Student: The target is a type II toxin-antitoxin system RelE/ParE family toxin from Clostridium.

Target sequence: MQNTITYSPHYNKKINKIFDDLECISTARMARFLKSYINAIETITIYANSSSNPNEKRLQMLNYKFKFFDEYVLIYRISNSNIIKMRDIYSQNENYQEYI

Starting minibinder: SLREELREILEELQEVQRALDEEAEDEETAERYEEIAEEQGEGFFDDAGFIRPLFRIVDDDDVDDELLEQVIRFLRRRLRRGRRQLREVRRQRQ

The two are predicted to dock like this:
């Protein structure tokens, strides 16, 4: 079964910032990020429920999931009818569960 | 070549993005565009922000063909969905 992802404007702004930052480092670093990112998106579209659950009960009840890839984590919700709402992206080094 | 193919896809994505942005300047169309995105369950990326860095991938000789093929496949699926959305938006305006 294949899910469909919608992307929030907030997410779009953050992913674009990450691309800009990685481009400033090197093309090689950006290429490694991109390979991991594409694999993560494809995995989510096929296996949305296989990603990690948040620790907080409130987020669990809202069907939030965390997909780890490269040095980042994608934060998304599974909505009805196999629609995935991509909400945010953080570095894994951030205390991201406090900001959701 | 794969690099030429990738560049062409990126240019086509830019054209689709520009066309969708132009259609969305009309307020009624912008509302319907949001409805179409919700119905299809997949919104558009802000392609301007991620397309520009990918042009650098095209120009870097050290990027291997496996990654180029992955990116091409990913972008072709994105392009097909963007074109479908553009056709739907334009059909409703005409």
């Amino acid at each position: 079964m294949q899910n469909t992802i919608t992307y929030s404007p907030h997410y779009n702004k953050k992913i674009n910032k990450i691309f800009d930052d990685l481009e400033c480092i090197s093309t090689a670093r950006m290429a490694r990020f991109l390979k991991s990112y594409i694999n993560a998106i494809e995995t989510i579209t096929i296996y949305a429920n296989s990603s990690s659950n948040p620790n907080e009960k409130r987020l669990q009840m809202l069907n939030y999931k965390f997909k780890f890839f490269d040095e980042y984590v994608l934060i998304y919700r599974i909505s009805n009818s196999n629609i995935i709402k991509m909400r945010d992206i953080y570095s894994q080094n951030e205390n991201y569960q406090e900001y959701i | 070549s794969l690099r030429e193919e990738l560049r062409e896809i990126l240019e086509e994505l830019q054209e689709v993005q520009r066309a969708l942005d132009e259609e969305a300047e009309d307020e009624e169309t912008a509302e319907r565009y949001e409805e179409i995105a919700e119905e299809q369950g997949e919104g558009f990326f802000d392609d301007a922000g991620f397309i520009r860095p990918l042009f650098r991938i095209v120009d870097d000789d050290d990027v291997d063909d496996e990654l180029l093929e992955q990116v091409i496949r990913f972008l072709r699926r994105r392009l097909r969905r963007g074109r479908r959305q553009l056709r739907e938006v334009r059909r409703q305006r005409q």

Tutor: Every verdict on binding here is computed from predicted structures, so neither structures nor outcomes are measured.

Student: The first step puts leucine in place of binder Gly49, which grazes target Asn16, Phe19 and Asp20 from helix 3. With only that difference from the start, would binding stay the same?

Tutor: No, it is predicted to decrease, so the starting design remains the incumbent. Leucine rests against target Asn12 and Asn16, polar partners that probably suit a bulky, greasy group poorly.

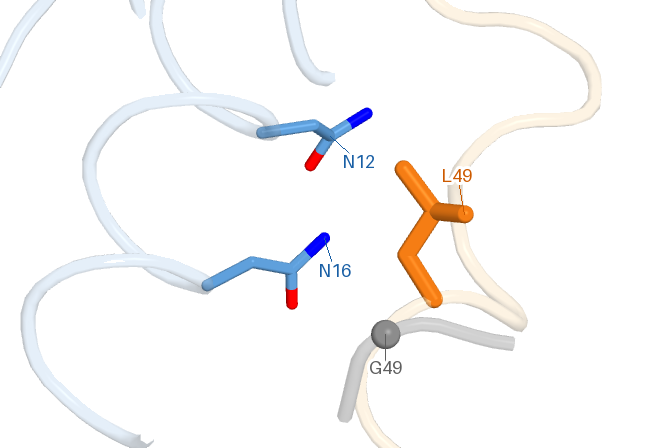
Leucine (orange) in place of binder Gly49 (gray), with target Asn12 and Asn16 (blue) and the old binder laid onto the new pose. Throughout, dashed lines are the polar contacts of just the one model drawn; the text follows the consensus of the predictions, so the two can differ.

Student: Binder Leu67, in helix 4, sits against target Ala31 and Lys35. Does valine in its place outperform the incumbent?

Tutor: No, it is predicted to underperform, and no reliable pose emerges. Valine is shorter and less comfortable in a helix, and either could matter.

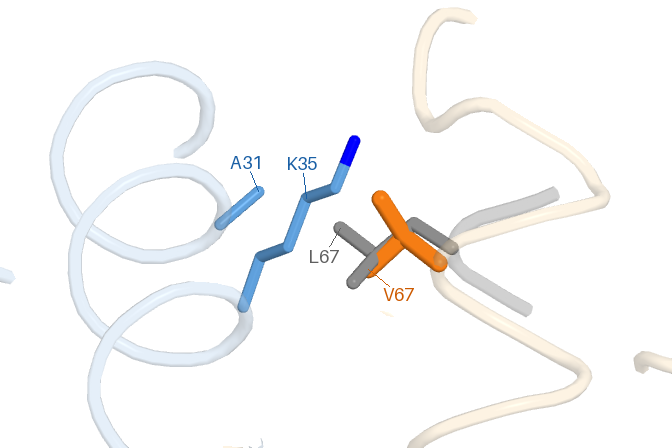
Valine in place of binder Leu67, with target Ala31 and Lys35.

Student: Binder Phe74, also in helix 4, leans on target Ile38. Would isoleucine in its place compromise the hold?

Tutor: Yes, the predicted loss is large. The modelled placement is uncertain, but a branched side chain may be a poor substitute for the broad, flat ring.

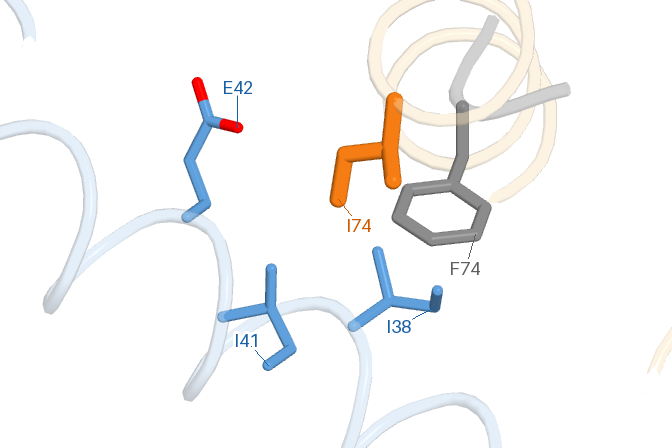
Isoleucine in place of binder Phe74, with target Ile38, Ile41 and Glu42.

Student: If tyrosine in place of binder Phe74, the ring on target Ile38, were the only difference, would binding stay the same?

Tutor: No, predicted binding falls, though less than with isoleucine. Again there is no dependable pose. Keeping the ring may help, while its hydroxyl may be unwelcome in nonpolar surroundings.

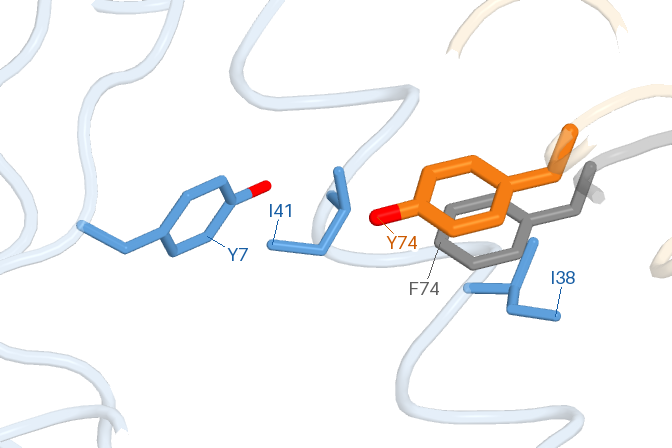
Tyrosine in place of binder Phe74, with target Tyr7, Ile38 and Ile41.

Student: Binder Phe45 lies in a loop, without lasting target contact. Is it fair to say glutamine in its place outperforms the incumbent?

Tutor: Yes, by a large predicted margin, and this becomes the incumbent. Glutamine makes no lasting contact either. Elsewhere, the backbone of binder Gly49 gains a hydrogen bond to target Asn16, while binder Ile57 leaves target Met30. Perhaps a polar residue lets the loop settle better, but its own contacts don't explain the gain.

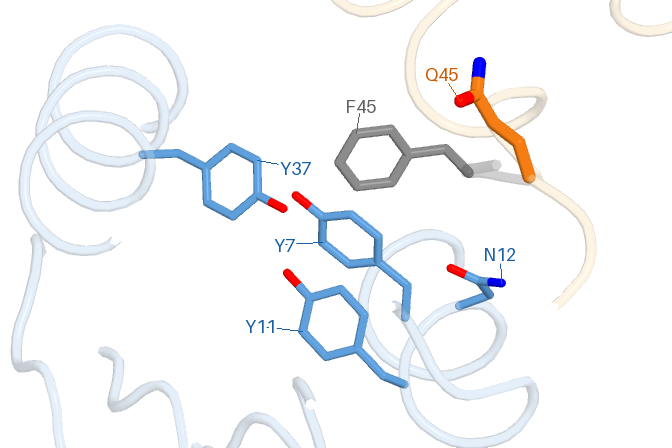
Glutamine in place of binder Phe45, with target Tyr7, Tyr11, Asn12 and Tyr37.

Student: Binder Arg52, in helix 3, forms salt bridges with target Asp20 and Glu23. Would aspartate in its place weaken the hold?

Tutor: Yes, severely, in the prediction. Aspartate keeps no regular contact, and the binder shifts. Its Arg56 picks up target Asp20, but its Arg81 comes off target Tyr7. The acidic patch probably repels the new negative charge.

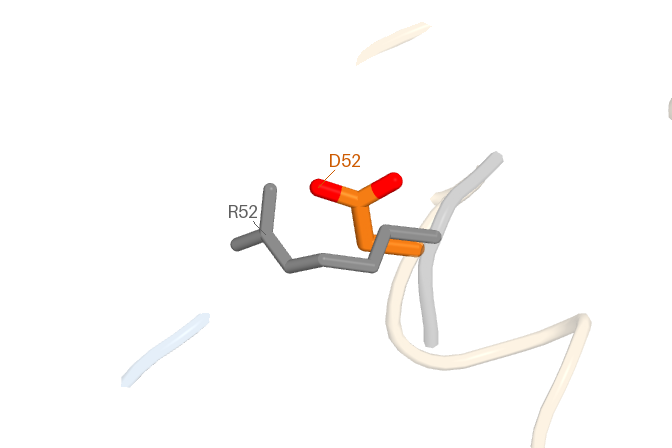
Aspartate in place of binder Arg52, with the old binder laid onto the new pose and no target residue near enough to draw.

Student: Binder Phe50, in helix 3, presses against target Phe19. With tyrosine in its place, would binding be unchanged?

Tutor: No, it is expected to drop sharply, and the pose is unresolved. Plausibly the hydroxyl crowds this hydrophobic spot or is buried without a partner.

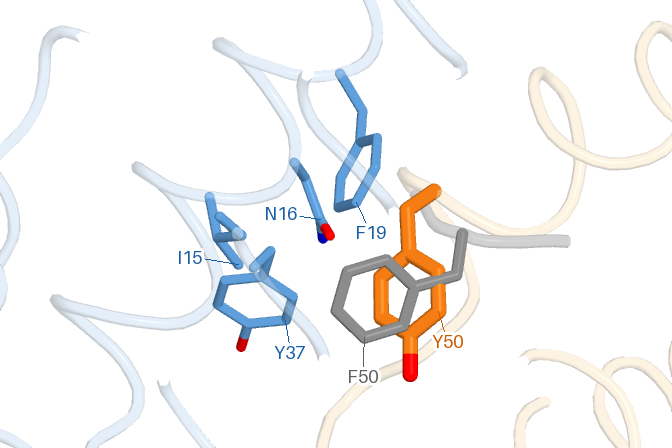
Tyrosine in place of binder Phe50, with target Ile15, Asn16, Phe19 and Tyr37.

Student: Binder Arg78, in helix 4, only brushes target Tyr7. Does serine in its place beat the incumbent?

Tutor: No, its predicted binding is far worse, with no trustworthy pose. So faint a contact doesn't explain that. Arginine may support the helix or provide useful charge.

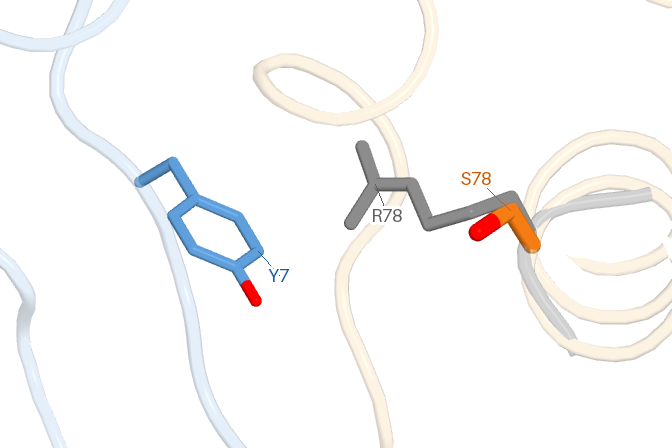
Serine in place of binder Arg78, with target Tyr7.

Student: Binder Leu54, in helix 3, just reaches target Leu34. Would phenylalanine in its place compromise the hold?

Tutor: Yes, the modelled hold is much weaker. The ring does settle on target Leu34, but binder Val71 loses that residue, and binder Asp46 and Gly49 lose contacts with target Asn12 and Asn16, respectively. The added bulk seems to disturb the wider fit.

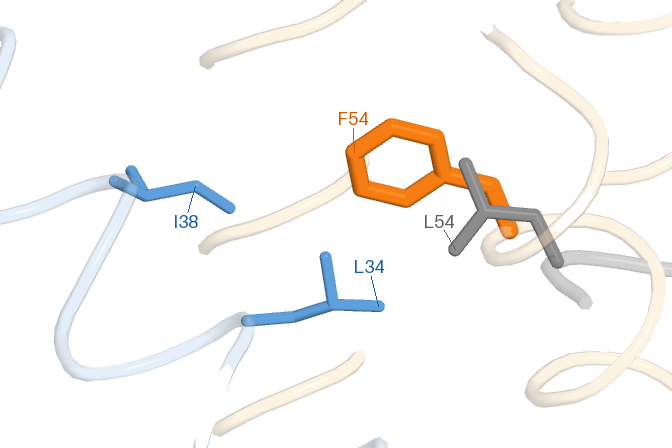
Phenylalanine in place of binder Leu54, with target Leu34 and Ile38.

Student: Binder Arg56, in helix 3, lies against target Glu23 and forms a salt bridge with it. With only glutamine in its place, would binding remain the same?

Tutor: Yes, about the same by prediction, so the incumbent stays. Glutamine merely skims target Glu23 and Thr27. The bridge appears dispensable, perhaps because binder Arg52 also serves this patch.

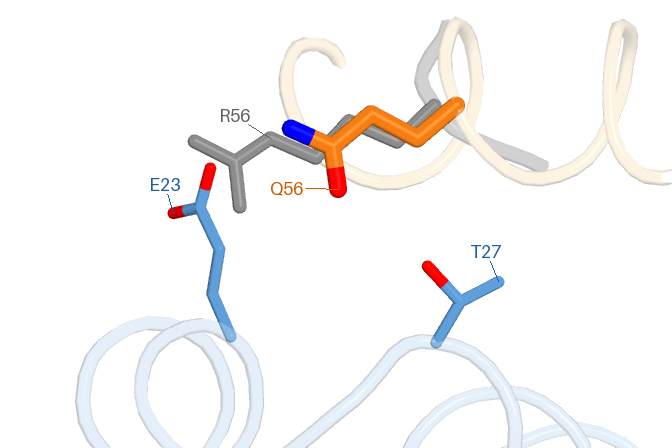
Glutamine in place of binder Arg56, with target Glu23 and Thr27.

Student: Does lysine in place of binder Arg56, that same partner of target Glu23, outperform the incumbent?

Tutor: No, predicted performance is on par, and arginine is kept. Lysine preserves both the packing and the salt bridge, as one might expect of another long, positive side chain.

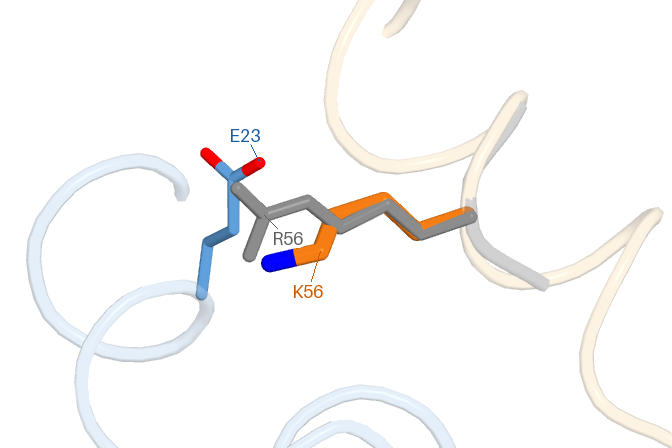
Lysine in place of binder Arg56, with target Glu23.

Student: Binder Ala48, in helix 3, lightly touches target Asn16. Would serine in its place loosen the hold?

Tutor: Unlikely; the hold is predicted to tighten, and the mutation joins Gln45 in the incumbent. Serine touches target Asn16 just as lightly, so the contacts offer no explanation. A small polar group may simply suit this polar neighbourhood.

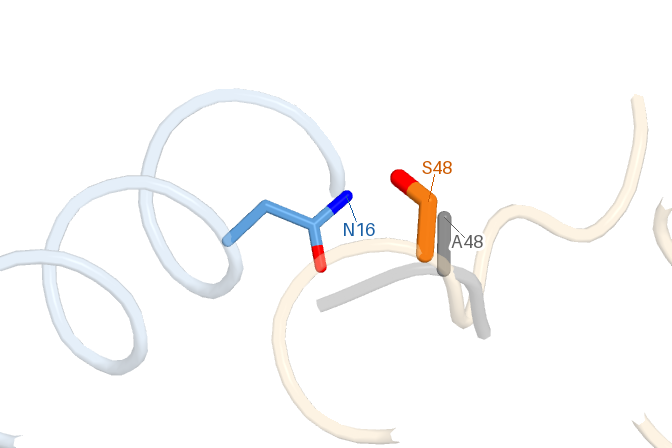
Serine in place of binder Ala48, with target Asn16.

Student: If leucine in place of binder Phe50, which rests on target Phe19, were the sole change, would binding stay level?

Tutor: No, predicted binding increases, making this the incumbent. Leucine still meets target Phe19, although binder Leu54 and Phe74 ease off target Leu34 and Tyr37, respectively. Given the tyrosine result, this spot seems to prefer a more compact, wholly nonpolar side chain.

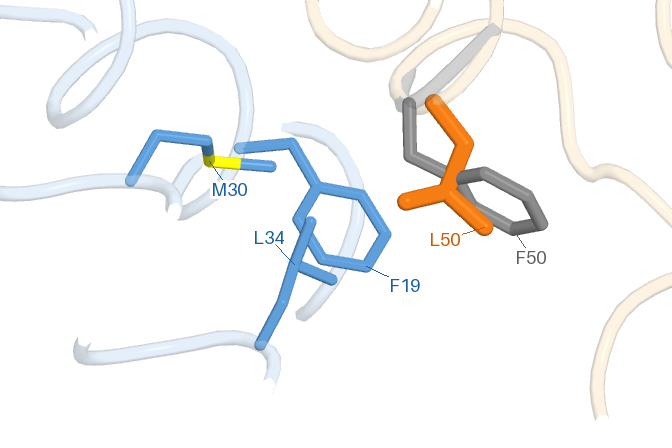
Leucine in place of binder Phe50, with target Phe19, Met30 and Leu34.

Student: And does leucine in place of binder Phe74, still against target Ile38, outperform this incumbent?

Tutor: No, it falls far short in the prediction. Leucine keeps that contact, but binder Glu42 loses its hydrogen bond to target Tyr7, and binder Asp46 comes off target Asn12. Phenylalanine's particular shape may seat the whole binder, which would fit isoleucine and tyrosine faring poorly too.

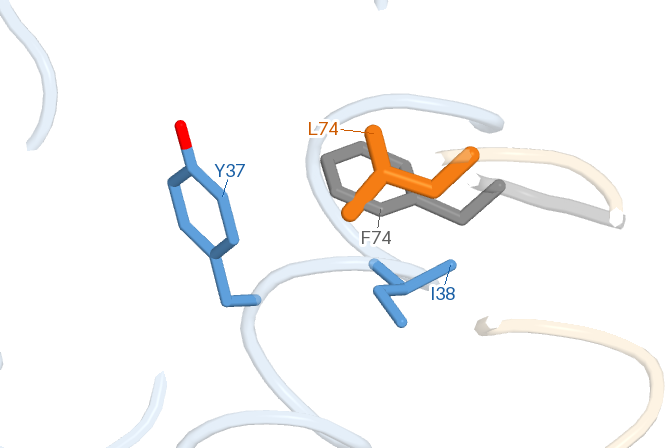
Leucine in place of binder Phe74, with target Tyr37 and Ile38.

Student: Binder Glu42, in a loop, lies on target Thr6 and hydrogen bonds to the backbone of target Tyr7. Would leucine in its place compromise the hold?

Tutor: Yes, a large loss is predicted. Leucine finds no stable contact, the binder moves, and its Arg81 leaves target Tyr7. A hydrocarbon side chain cannot accept the hydrogen bond that probably pins this loop to the target's strand.

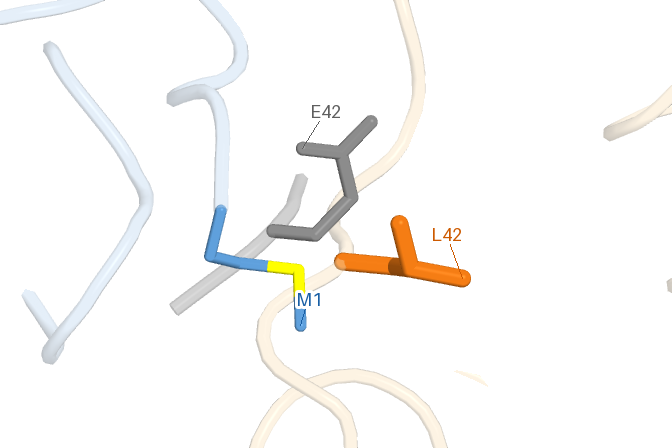
Leucine in place of binder Glu42, with target Met1 and the old binder laid onto the new pose.

Student: With valine in place of binder Leu54, which grazes target Leu34, would binding stay the same?

Tutor: No, computed binding falls steeply. Valine has no consistent contact. Helix 3 gains contacts with target Phe19, Asp20 and Met30, but the binder loses others at target Tyr7, Asn12 and Asn16. Since both larger and smaller residues do badly, leucine may act as a spacer.

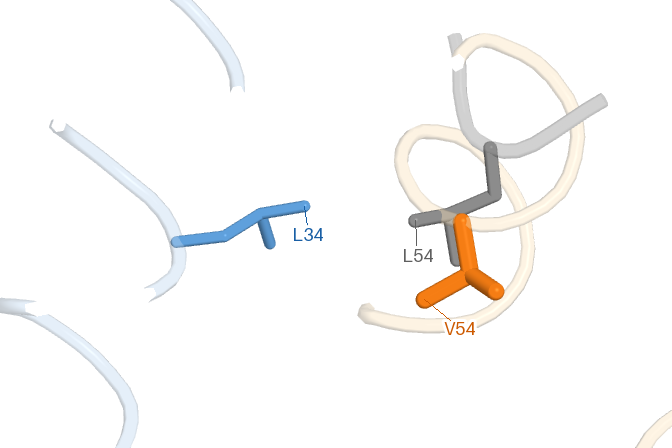
Valine in place of binder Leu54, with target Leu34.

Student: Binder Arg52 now lies along target Glu23 in a salt bridge. Does phenylalanine in its place outperform the incumbent?

Tutor: No, it is predicted to do far worse, and no convincing pose appears. Together with aspartate, that suggests positive charge matters here and bulk cannot replace it.

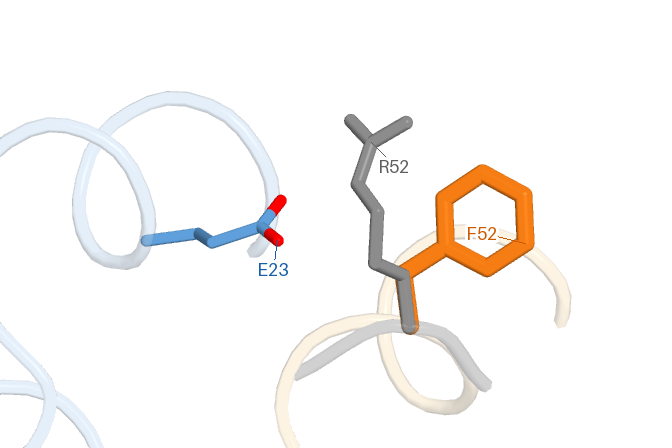
Phenylalanine in place of binder Arg52, with target Glu23 and the variant laid onto the earlier design's pose.

Student: Would tyrosine in place of binder Glu42, the link to target Thr6 and the Tyr7 backbone, weaken the hold?

Tutor: Yes, greatly, according to the prediction. Tyrosine only brushes target Thr6, and binder Arg81 again loses target Tyr7. Its hydroxyl apparently cannot reproduce the carboxylate's bond to the backbone.

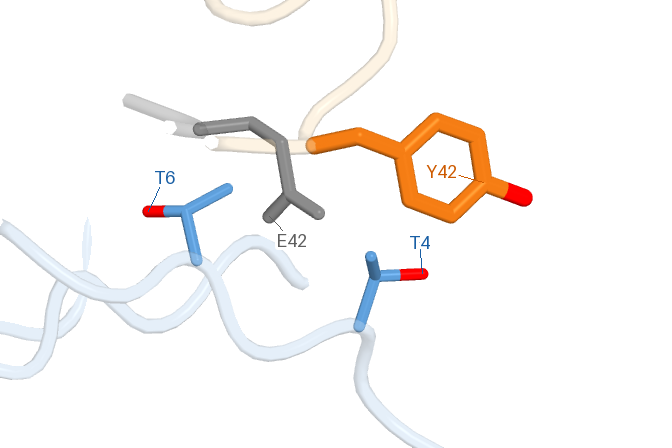
Tyrosine in place of binder Glu42, with target Thr4 and Thr6 and the old binder laid onto the new pose.

Student: Which design is best overall?

Tutor: The one with glutamine in place of Phe45, serine in place of Ala48 and leucine in place of Phe50. It is predicted to bind far better than the start, and its interface is modelled with confidence.

Final sequence: SLREELREILEELQEVQRALDEEAEDEETAERYEEIAEEQGEGFQDDSGLIRPLFRIVDDDDVDDELLEQVIRFLRRRLRRGRRQLREVRRQRQ

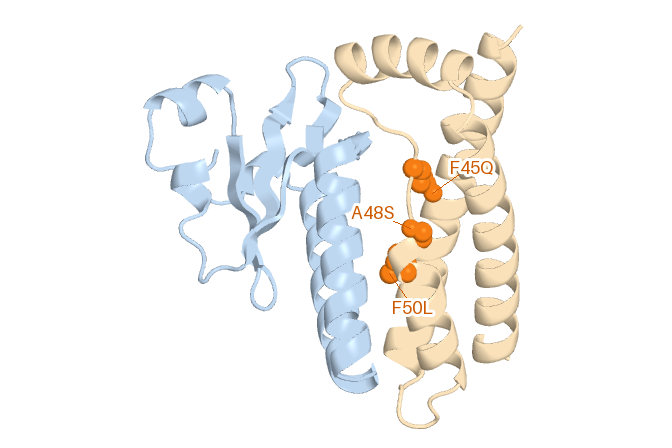
The whole final complex, with the target pale blue, the binder pale orange and side chains that differ from the start as orange spheres.

Student: What does this target want from a binder?

Tutor: The predictions favor well-fitted nonpolar side chains on the target's helices: binder Leu50 on target Phe19, binder Leu67 on target Ala31 and Lys35, binder Phe74 on target Ile38, and binder Leu54 near target Leu34.

Around them they favor polar anchors, with binder Glu42 bonded to the backbone of target Tyr7 and binder Arg52 paired with target Glu23. Binder Asp46 and the Gly49 backbone hydrogen bond to target Asn16. Binder Gln45, Ser48 and Arg78 are preferred despite little direct contact, while position 56 accepts arginine, lysine or glutamine.

On the binder, the predictions argue against bulk at 49, tyrosine at 50, resizing Leu54, shortening Leu67, replacing Phe74, or giving up the carboxylate at 42 or the positive charge at 52.